Antibody replacements against 50S ribosomal protein L7

The target is 50S ribosomal protein L7 from the Terrabacteria group, possibly a single domain of it: MSKHVPERMCVACRRRRPKGELLRLLLTTAGVEIDPTGKKPGRGAYVCKDSPECWEEKKLRRFAKGQAKALSEALRAFFA

The starting antibody Fv, numbered sequentially along its heavy (H:) and light (L:) chains, with target residues left unprefixed below: VH: QVQLQESGAEVMKPGASVKISCKATGYKIEDYIMEWMKQRPGGGLEYIGEIHLFIDFIYYNEKFKGKATFTADTSSNTAYMQLSSLTSEDSAVYYCARPDHDDDYWGQGTTLTVSS VL: DIELTQSPATLSVTPGDSVSLSCRASQSISDLLHWYQQKSHEPPRLLIKYANTLESGIPSRFSGSGSGTDFTLSINSVETEDFGMYFCGQEFKYPTTFGGGTKLEIK

Predicted structure:
């Protein structure tokens, strides 16, 4: 019996994918930060690792609000 | 077609609690943010807060902490807001809304009247 | 909290007039400012998102401009269905806040 990796939803495209295909983001009322190890305490959100359209500021605005531009830039830099 | 249908008008006494429902059709509530707003007579909009079911996150505006509580039932695709310890200051129209980068949808509003 | 100050409180105009409504933020909010229309006994309706992007289905006589702290909603050649309340709202940071509104009424 194989262990199935839990699925999470990408905040940009809303696809549900195995957790390993997604990059964890830590959401707080003060902002959003990338959590590449997935081990930081707190509530996690997720974004696709392999889909640059999911890193567009437009797709992140409702989730990241005023930090959407900075998050988009950080994601593009992280995956560069 | 996306639609948000709120529960009907409520008349309540001070000190009571009320639970306003927002039933979604055309999408799953666990996939989107749901926002709640208050509009008093004379017209200003106030943001109460929002619930992100897909990440288990709730934000309450500081003004409404202890007043409003958000819940949801995914089996009925319905979001709820409970308002506790009602006073006349809670008399207003209450809206649920689903924002998105492409589209916004609003419920029709629930009128709450609190009087003794 | 970010305050949004709308002016004027009321605009009285004749159909066919062109008008501008102002919304000023207490701090920079980039372009994360939205404009809503609300008619009597209806929920708010999104008109303009992110300062200048027209929502689908909204007539092209509506336009938005501004960034940072000063924002303008313009209506070119007001039509009778345009009378009602107009609100700006920001989504730059929690909590979301709205302006006090501008009432557009027939002269």
């Amino acid at each position: 019996m194989s262990k199935h990796v839990p699925e999470r939803m990408c905040v940009a495209c809303r696809r549900r994918r195995p957790k390993g295909e997604l990059l964890r983001l830590l959401l707080t009322t003060a902002g959003v930060e990338i959590d590449p190890t997935g081990k930081k305490p707190g509530r996690g959100a997720y974004v696709c690792k392999d889909s640059p359209e999911c890193w567009e500021e437009k797709k992140l605005r409702r989730f990241a609000k005023g930090q959407a531009k900075a998050l988009s830039e950080a994601l593009r830099a992280f995956f560069a | 077609q996306v639609q948000l249908q709120e529960s009907g008008a409520e008349v309540m006494k001070p000190g009571a609690s009320v639970k306003i429902s927002c039933k979604a059709t055309g999408y799953k509530i666990e996939d989107y943010i749901m926002e709640w707003m208050k509009q008093r007579p004379g017209g200003g909009l106030e943001y109460i807060g929002e619930i992100h079911l897909f990440i288990d996150f709730i934000y309450y505006n500081e003004k409404f902490k202890g007043k409003a509580t958000f819940t949801a039932d995914t089996s009925s695709n319905t979001a709820y807001m409970q308002l506790s310890s009602l006073t006349s200051e809670d008399s207003a129209v209450y809206y649920c809304a689903r924002p998105d980068h492409d589209d916004d949808y609003w419920g029709q509003g629930t009128t709450l009247t609190v009087s003794s | 909290d970010i305050e949004l100050t709308q002016s004027p409180a009321t605009l009285s105009v004749t159909p066919g007039d062109s008008v501008s409504l102002s919304c000023r933020a207490s701090q920079s909010i980039s372009d994360l400012l939205h404009w809503y229309q609300q008619k009597s006994h209806e929920p708010p309706r999104l008109l303009i998102k992110y300062a200048n992007t027209l929502e689908s289905g909204i007539p092209s006589r509506f336009s938005g401009s501004g960034s940072g702290t000063d924002f303008t909603l313009s209506i070119n050649s007001v039509e009778t269905e345009d009378f009602g309340m107009y609100f700006c709202g920001q989504e730059f940071k929690y909590p979301t806040t709205f302006g006090g509104g501008t009432k557009l009424e027939i002269k």

All structures and outcomes here are computed predictions, not laboratory measurements.

1. Q: What does H:Asp56Gly do to the starting design? A: Predicted binding is essentially unchanged. This CDR-H2 residue hydrogen-bonds to Arg43 through backbone, and glycine keeps that bond, so the carboxylate appears dispensable. Nearby, H:Phe54 trades Val11 for Arg8 and Arg16. The starting design remains the parent sequence.

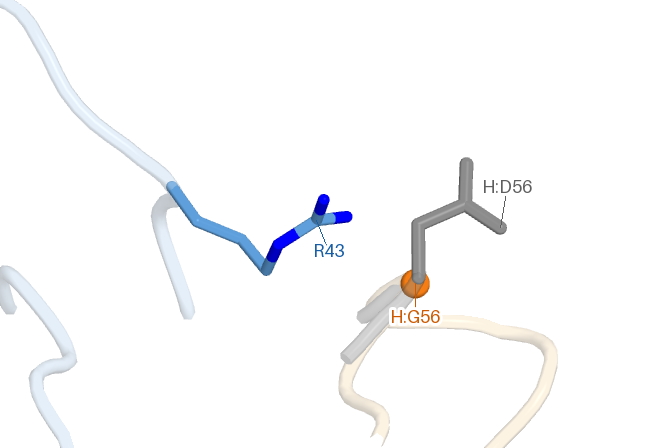
H:Asp56Gly beside target Arg43, with the old side chain gray, the new one orange and target residues blue. Only one of the repeated predictions is pictured each time, with dashes for its possible hydrogen bonds; the text goes by what most predictions agree on, which may be fewer bonds.

2. Q: How does H:Ile33Leu + L:Tyr50Glu fare? A: Predicted affinity decreases sharply, and the mutant is dropped. In the parent sequence, H:Ile33 in CDR-H1 grazes Arg62, and L:Tyr50 in CDR-L2 rests against Arg61. The mutant cannot be placed reliably on the target, so there are no new contacts to explain the loss or assign it to either replacement.

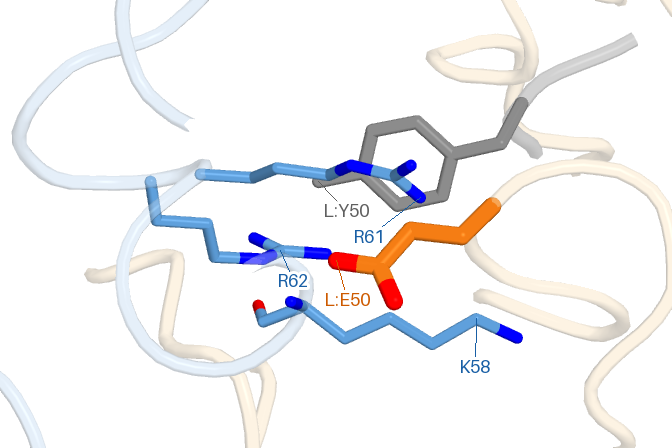
L:Tyr50Glu with target Lys58, Arg61 and Arg62.

3. Q: What follows from L:Leu32Tyr? A: Predicted binding is improved. The CDR-L1 leucine touches only Lys65, whereas tyrosine lies against Arg61, Lys65 and Gly66 and hydrogen-bonds to the Lys65 backbone. A broad ring with a polar tip probably suits this spot, where a helix gives way to a loop. The mutant becomes the parent sequence.

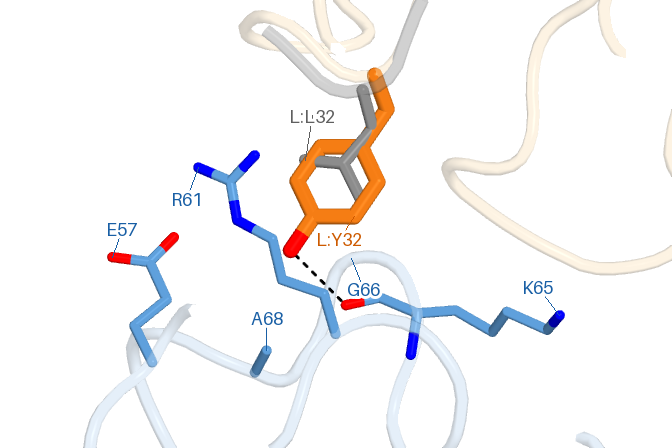
L:Leu32Tyr with target Glu57, Arg61, Lys65, Gly66 and Ala68.

4. Q: What is the effect of H:Glu35Trp + H:Phe57Leu? A: Predicted affinity stays about level. H:Glu35 only brushes Lys65, and tryptophan only brushes Arg62. In CDR-H2, H:Phe57 covers Leu27, Thr29 and Arg43, while leucine retains just Arg43. L:Glu91 gains a salt bridge to Lys65, which may offset the lost packing. Neither replacement is kept.

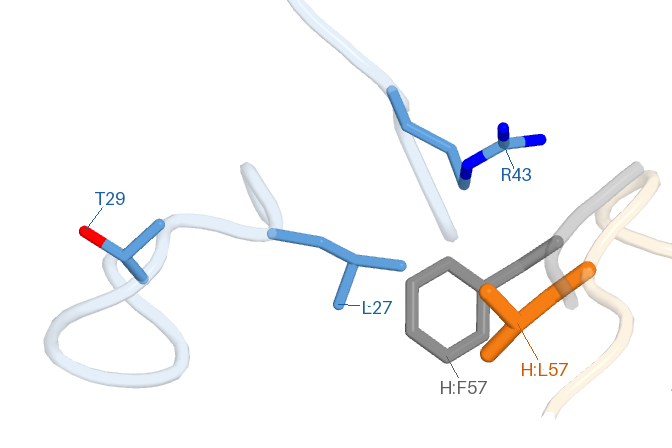
H:Phe57Leu with target Leu27, Thr29 and Arg43.

5. Q: What happens with H:Tyr59Leu + L:Tyr50Arg? A: Predicted binding is much weaker, so the parent sequence stands. The tyrosines it removes lie against Thr29 and Arg61, respectively, and no dependable model of the new complex emerges. Arginine beside Arg61 could be repelled, but this pair cannot separate that from the change at H:59.

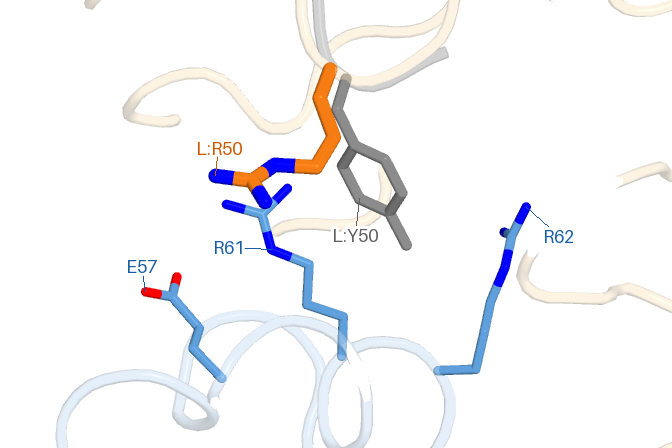
L:Tyr50Arg, overlaid on the earlier design's pose, with target Glu57, Arg61 and Arg62.

6. Q: How does H:Ile55Asp + H:Asp56Gly compare? A: Predicted affinity increases, and both replacements are carried forward. H:Ile55 contacts Leu27 and Ala45, while aspartate sits against the strand residues Gly44 and Ala45. Glycine gives up the hydrogen bond and salt bridge that H:Asp56 makes with Arg43 in the parent sequence, but H:Phe54 gains Ala45 and Phe63. The CDR-H2 loop may settle better with a short polar residue beside a flexible glycine. H:Asp56Gly alone was neutral earlier, yet H:Ile55Asp is untested alone, so the credit stays with the pair.

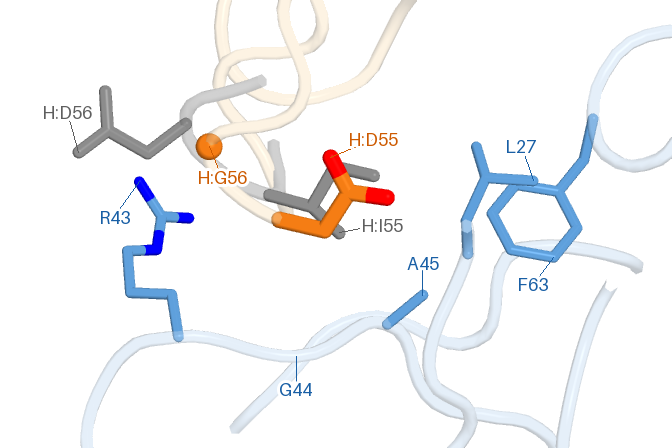
H:Ile55Asp + H:Asp56Gly with target Leu27, Arg43, Gly44, Ala45 and Phe63.

7. Q: Does H:Leu53Met make a difference? A: Predicted binding is about the same. The CDR-H2 leucine has a backbone hydrogen bond to Arg43, while methionine makes only glancing contact there. That bond seems to contribute little, and the parent sequence is retained.

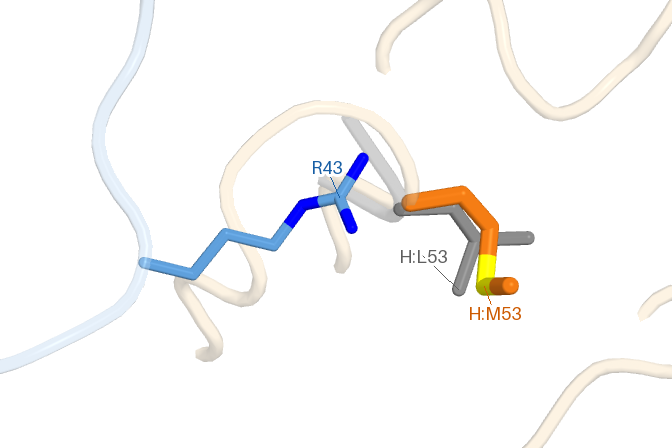
H:Leu53Met beside target Arg43.

8. Q: What comes of L:Glu91Ala? A: Predicted affinity hardly moves. The CDR-L3 glutamate forms a salt bridge with Arg62, whereas alanine merely skims Lys65 and Gly66, and some CDR-H2 packing also slips. The bridge may be redundant because H:Asp104 also pairs with Arg62. The replacement is not adopted.

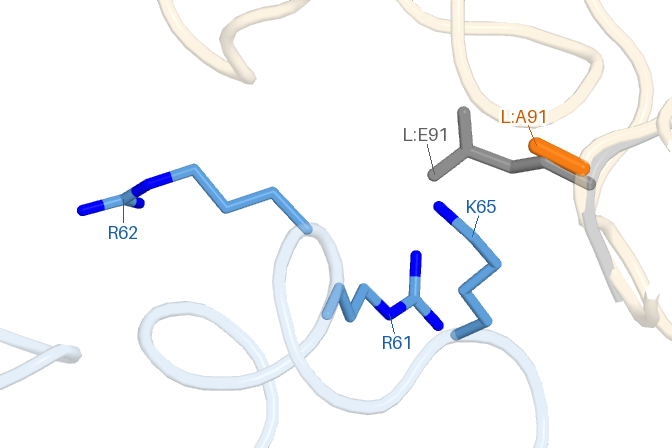
L:Glu91Ala with target Arg61, Arg62 and Lys65.

9. Q: Where does H:Phe54Glu + L:Tyr32Met lead? A: Predicted binding is greatly reduced, and the mutant is discarded. H:Phe54 nestles among Met9, Val11, Ala45 and Phe63, a nonpolar patch that should suit a carboxylate poorly. L:Tyr32 supplies packing and a hydrogen bond around Lys65. The mutant's position on the target is too uncertain to interpret, and losing either ring could be responsible.

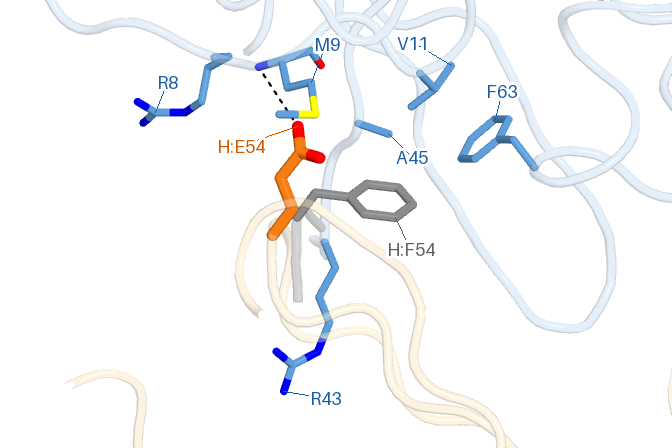
H:Phe54Glu with target Arg8, Met9, Val11, Arg43, Ala45 and Phe63.

10. Q: What does L:Tyr50Arg do by itself? A: Predicted affinity decreases steeply. Tyrosine lies against Arg61 and Arg62, but arginine finds no lasting partner. The antibody shifts on the target, and contacts with Val11, Ala45 and Thr29 disappear. A long cation is probably unwelcome beside this basic helix. The parent sequence is kept.

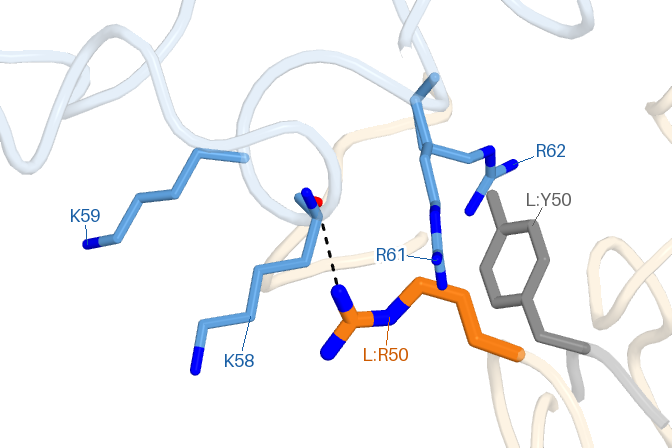
L:Tyr50Arg with target Lys58, Lys59, Arg61 and Arg62.

11. Q: What results from H:Asp31Arg + L:Tyr50Lys? A: Predicted binding is far weaker, and neither replacement is retained. In CDR-H1, arginine preserves the aspartate's Met9 contact and backbone hydrogen bond to Arg14, but loses the salt bridge to Arg16. Lysine at L:50 keeps Arg61, loses Arg62 and forms a salt bridge with Glu57. That new bridge is evidently not enough, perhaps because both replacements bring positive charge to an arginine-rich surface.

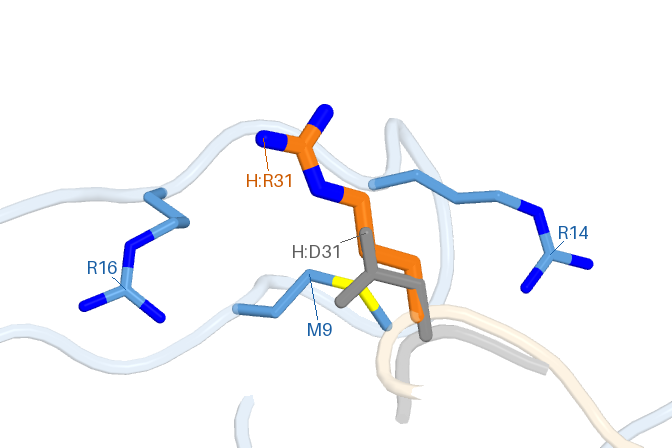
H:Asp31Arg with target Met9, Arg14 and Arg16.

12. Q: How does H:Phe54Arg + L:Tyr94Asn turn out? A: Predicted binding is reduced. Of the nonpolar patch under H:Phe54, arginine keeps only Val11, and its charge comes close to that of Arg14. In CDR-L3, asparagine exchanges the tyrosine's packing against Thr29 and Lys65 for a hydrogen bond to Lys65. Lost packing and repulsion may both contribute, and the mutant is set aside.

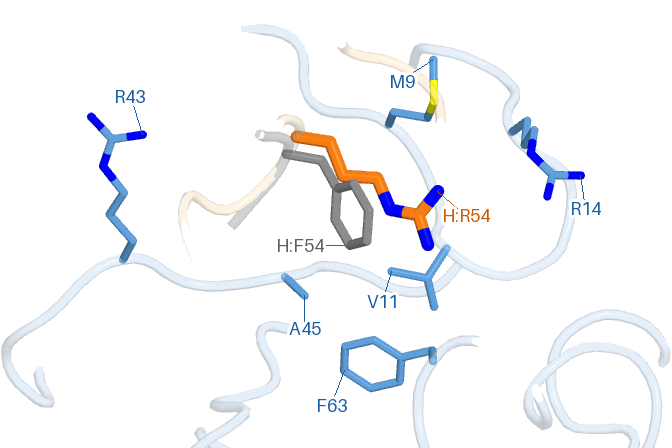
H:Phe54Arg with target Met9, Val11, Arg14, Arg43, Ala45 and Phe63.

13. Q: What about H:Tyr32Leu + H:Phe54Leu? A: Predicted affinity decreases, leaving the parent sequence in place. H:Tyr32 in CDR-H1 leans on Arg14, which leucine scarcely reaches. Leucine at H:54 keeps Met9 and the backbone bond to Arg43 but loses Val11, Ala45 and Phe63. In CDR-H3, H:Asp100 and H:Asp104 lose their bonds to Arg62, although H:Glu35 gains a salt bridge to it. Hydrophobicity alone seems not to replace the reach of these rings, though their shares cannot be separated.

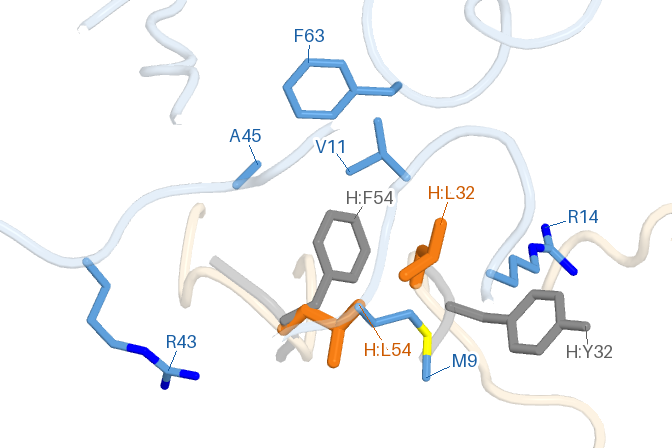
H:Tyr32Leu + H:Phe54Leu with target Met9, Val11, Arg14, Arg43, Ala45 and Phe63.

14. Q: What is the outcome of H:Asp55Asn + L:Tyr50Ala? A: Predicted binding is stronger, making this the new parent sequence. Where aspartate simply rests against Gly44 and Ala45, asparagine makes a backbone hydrogen bond with Arg43 and bonds to the Gly44 backbone. An amide can donate hydrogen bonds, which a carboxylate cannot. Alanine at L:50 gives up the packing against Arg61 and Arg62, only grazing Arg61. Meanwhile, L:Tyr32 gains a hydrogen bond to Glu57, and H:Glu30 a backbone bond to Arg16. Neither replacement is isolated, but the L:50 ring appears expendable, suggesting that the earlier losses owed more to what was introduced.

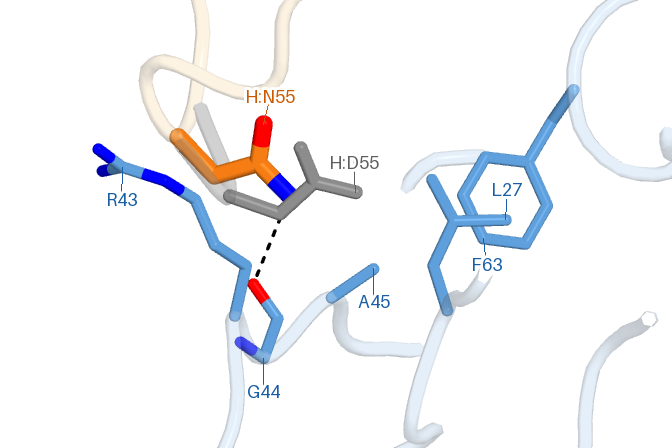
H:Asp55Asn with target Leu27, Arg43, Gly44, Ala45 and Phe63.

15. Q: What does H:Phe54Ile + H:Pro99Gln bring? A: Predicted binding is much reduced, and the mutant is not kept. Isoleucine holds Met9 but loses Val11 and Phe63. In CDR-H3, glutamine swaps the proline's packing against Arg62 for a backbone hydrogen bond. H:Asp100 and H:Asp104 again release Arg62 as H:Glu35 picks it up. A poorly filled patch and a loop loosened by the loss of proline are both plausible causes.

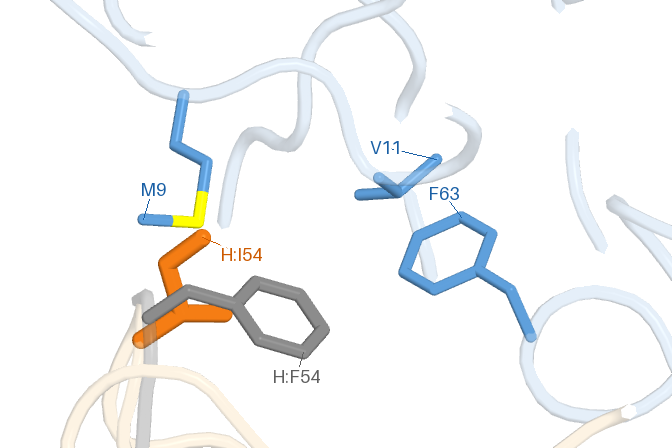
H:Phe54Ile with target Met9, Val11 and Phe63.

The best design overall is mutant 14, with much stronger predicted binding than the start and a confidently modelled interface. It carries H:Ile55Asn + H:Asp56Gly + L:Leu32Tyr + L:Tyr50Ala: VH: QVQLQESGAEVMKPGASVKISCKATGYKIEDYIMEWMKQRPGGGLEYIGEIHLFNGFIYYNEKFKGKATFTADTSSNTAYMQLSSLTSEDSAVYYCARPDHDDDYWGQGTTLTVSS VL: DIELTQSPATLSVTPGDSVSLSCRASQSISDYLHWYQQKSHEPPRLLIKAANTLESGIPSRFSGSGSGTDFTLSINSVETEDFGMYFCGQEFKYPTTFGGGTKLEIK

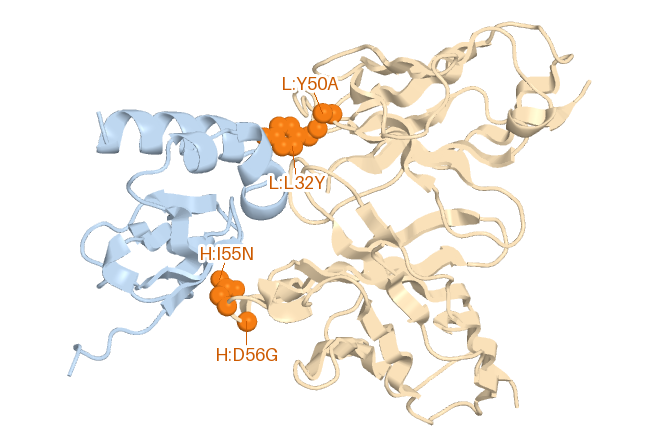
The whole final complex, with the target pale blue, the binder pale orange and side chains that differ from the start as orange spheres.

What does this target want from a binder? The predictions favor aromatic rings at key sites on a largely basic surface. Tyrosine at L:32, spanning Arg61, Lys65 and Gly66, is the clearest individual gain. Phenylalanine at H:54 covers Met9, Val11 and Phe63, and every mutant replacing it fares worse, though each carries another change. Small residues are favored in combination: asparagine and glycine at H:55 and H:56, by the Arg43–Gly44 backbone, and alanine at L:50.

Acidic side chains meet the target's charges in the final model: H:Asp31 with Arg16, H:Asp100 with Arg14, H:Asp104 with Arg62, H:Glu50 with Lys65 and L:Asp31 with Arg61. Not every salt bridge matters, as L:Glu91 shows. The predictions argue against arginine at L:50 and, less directly, against other long charged residues there, reversing the charge at H:31, or disturbing the CDR-H3 contacts with Arg62.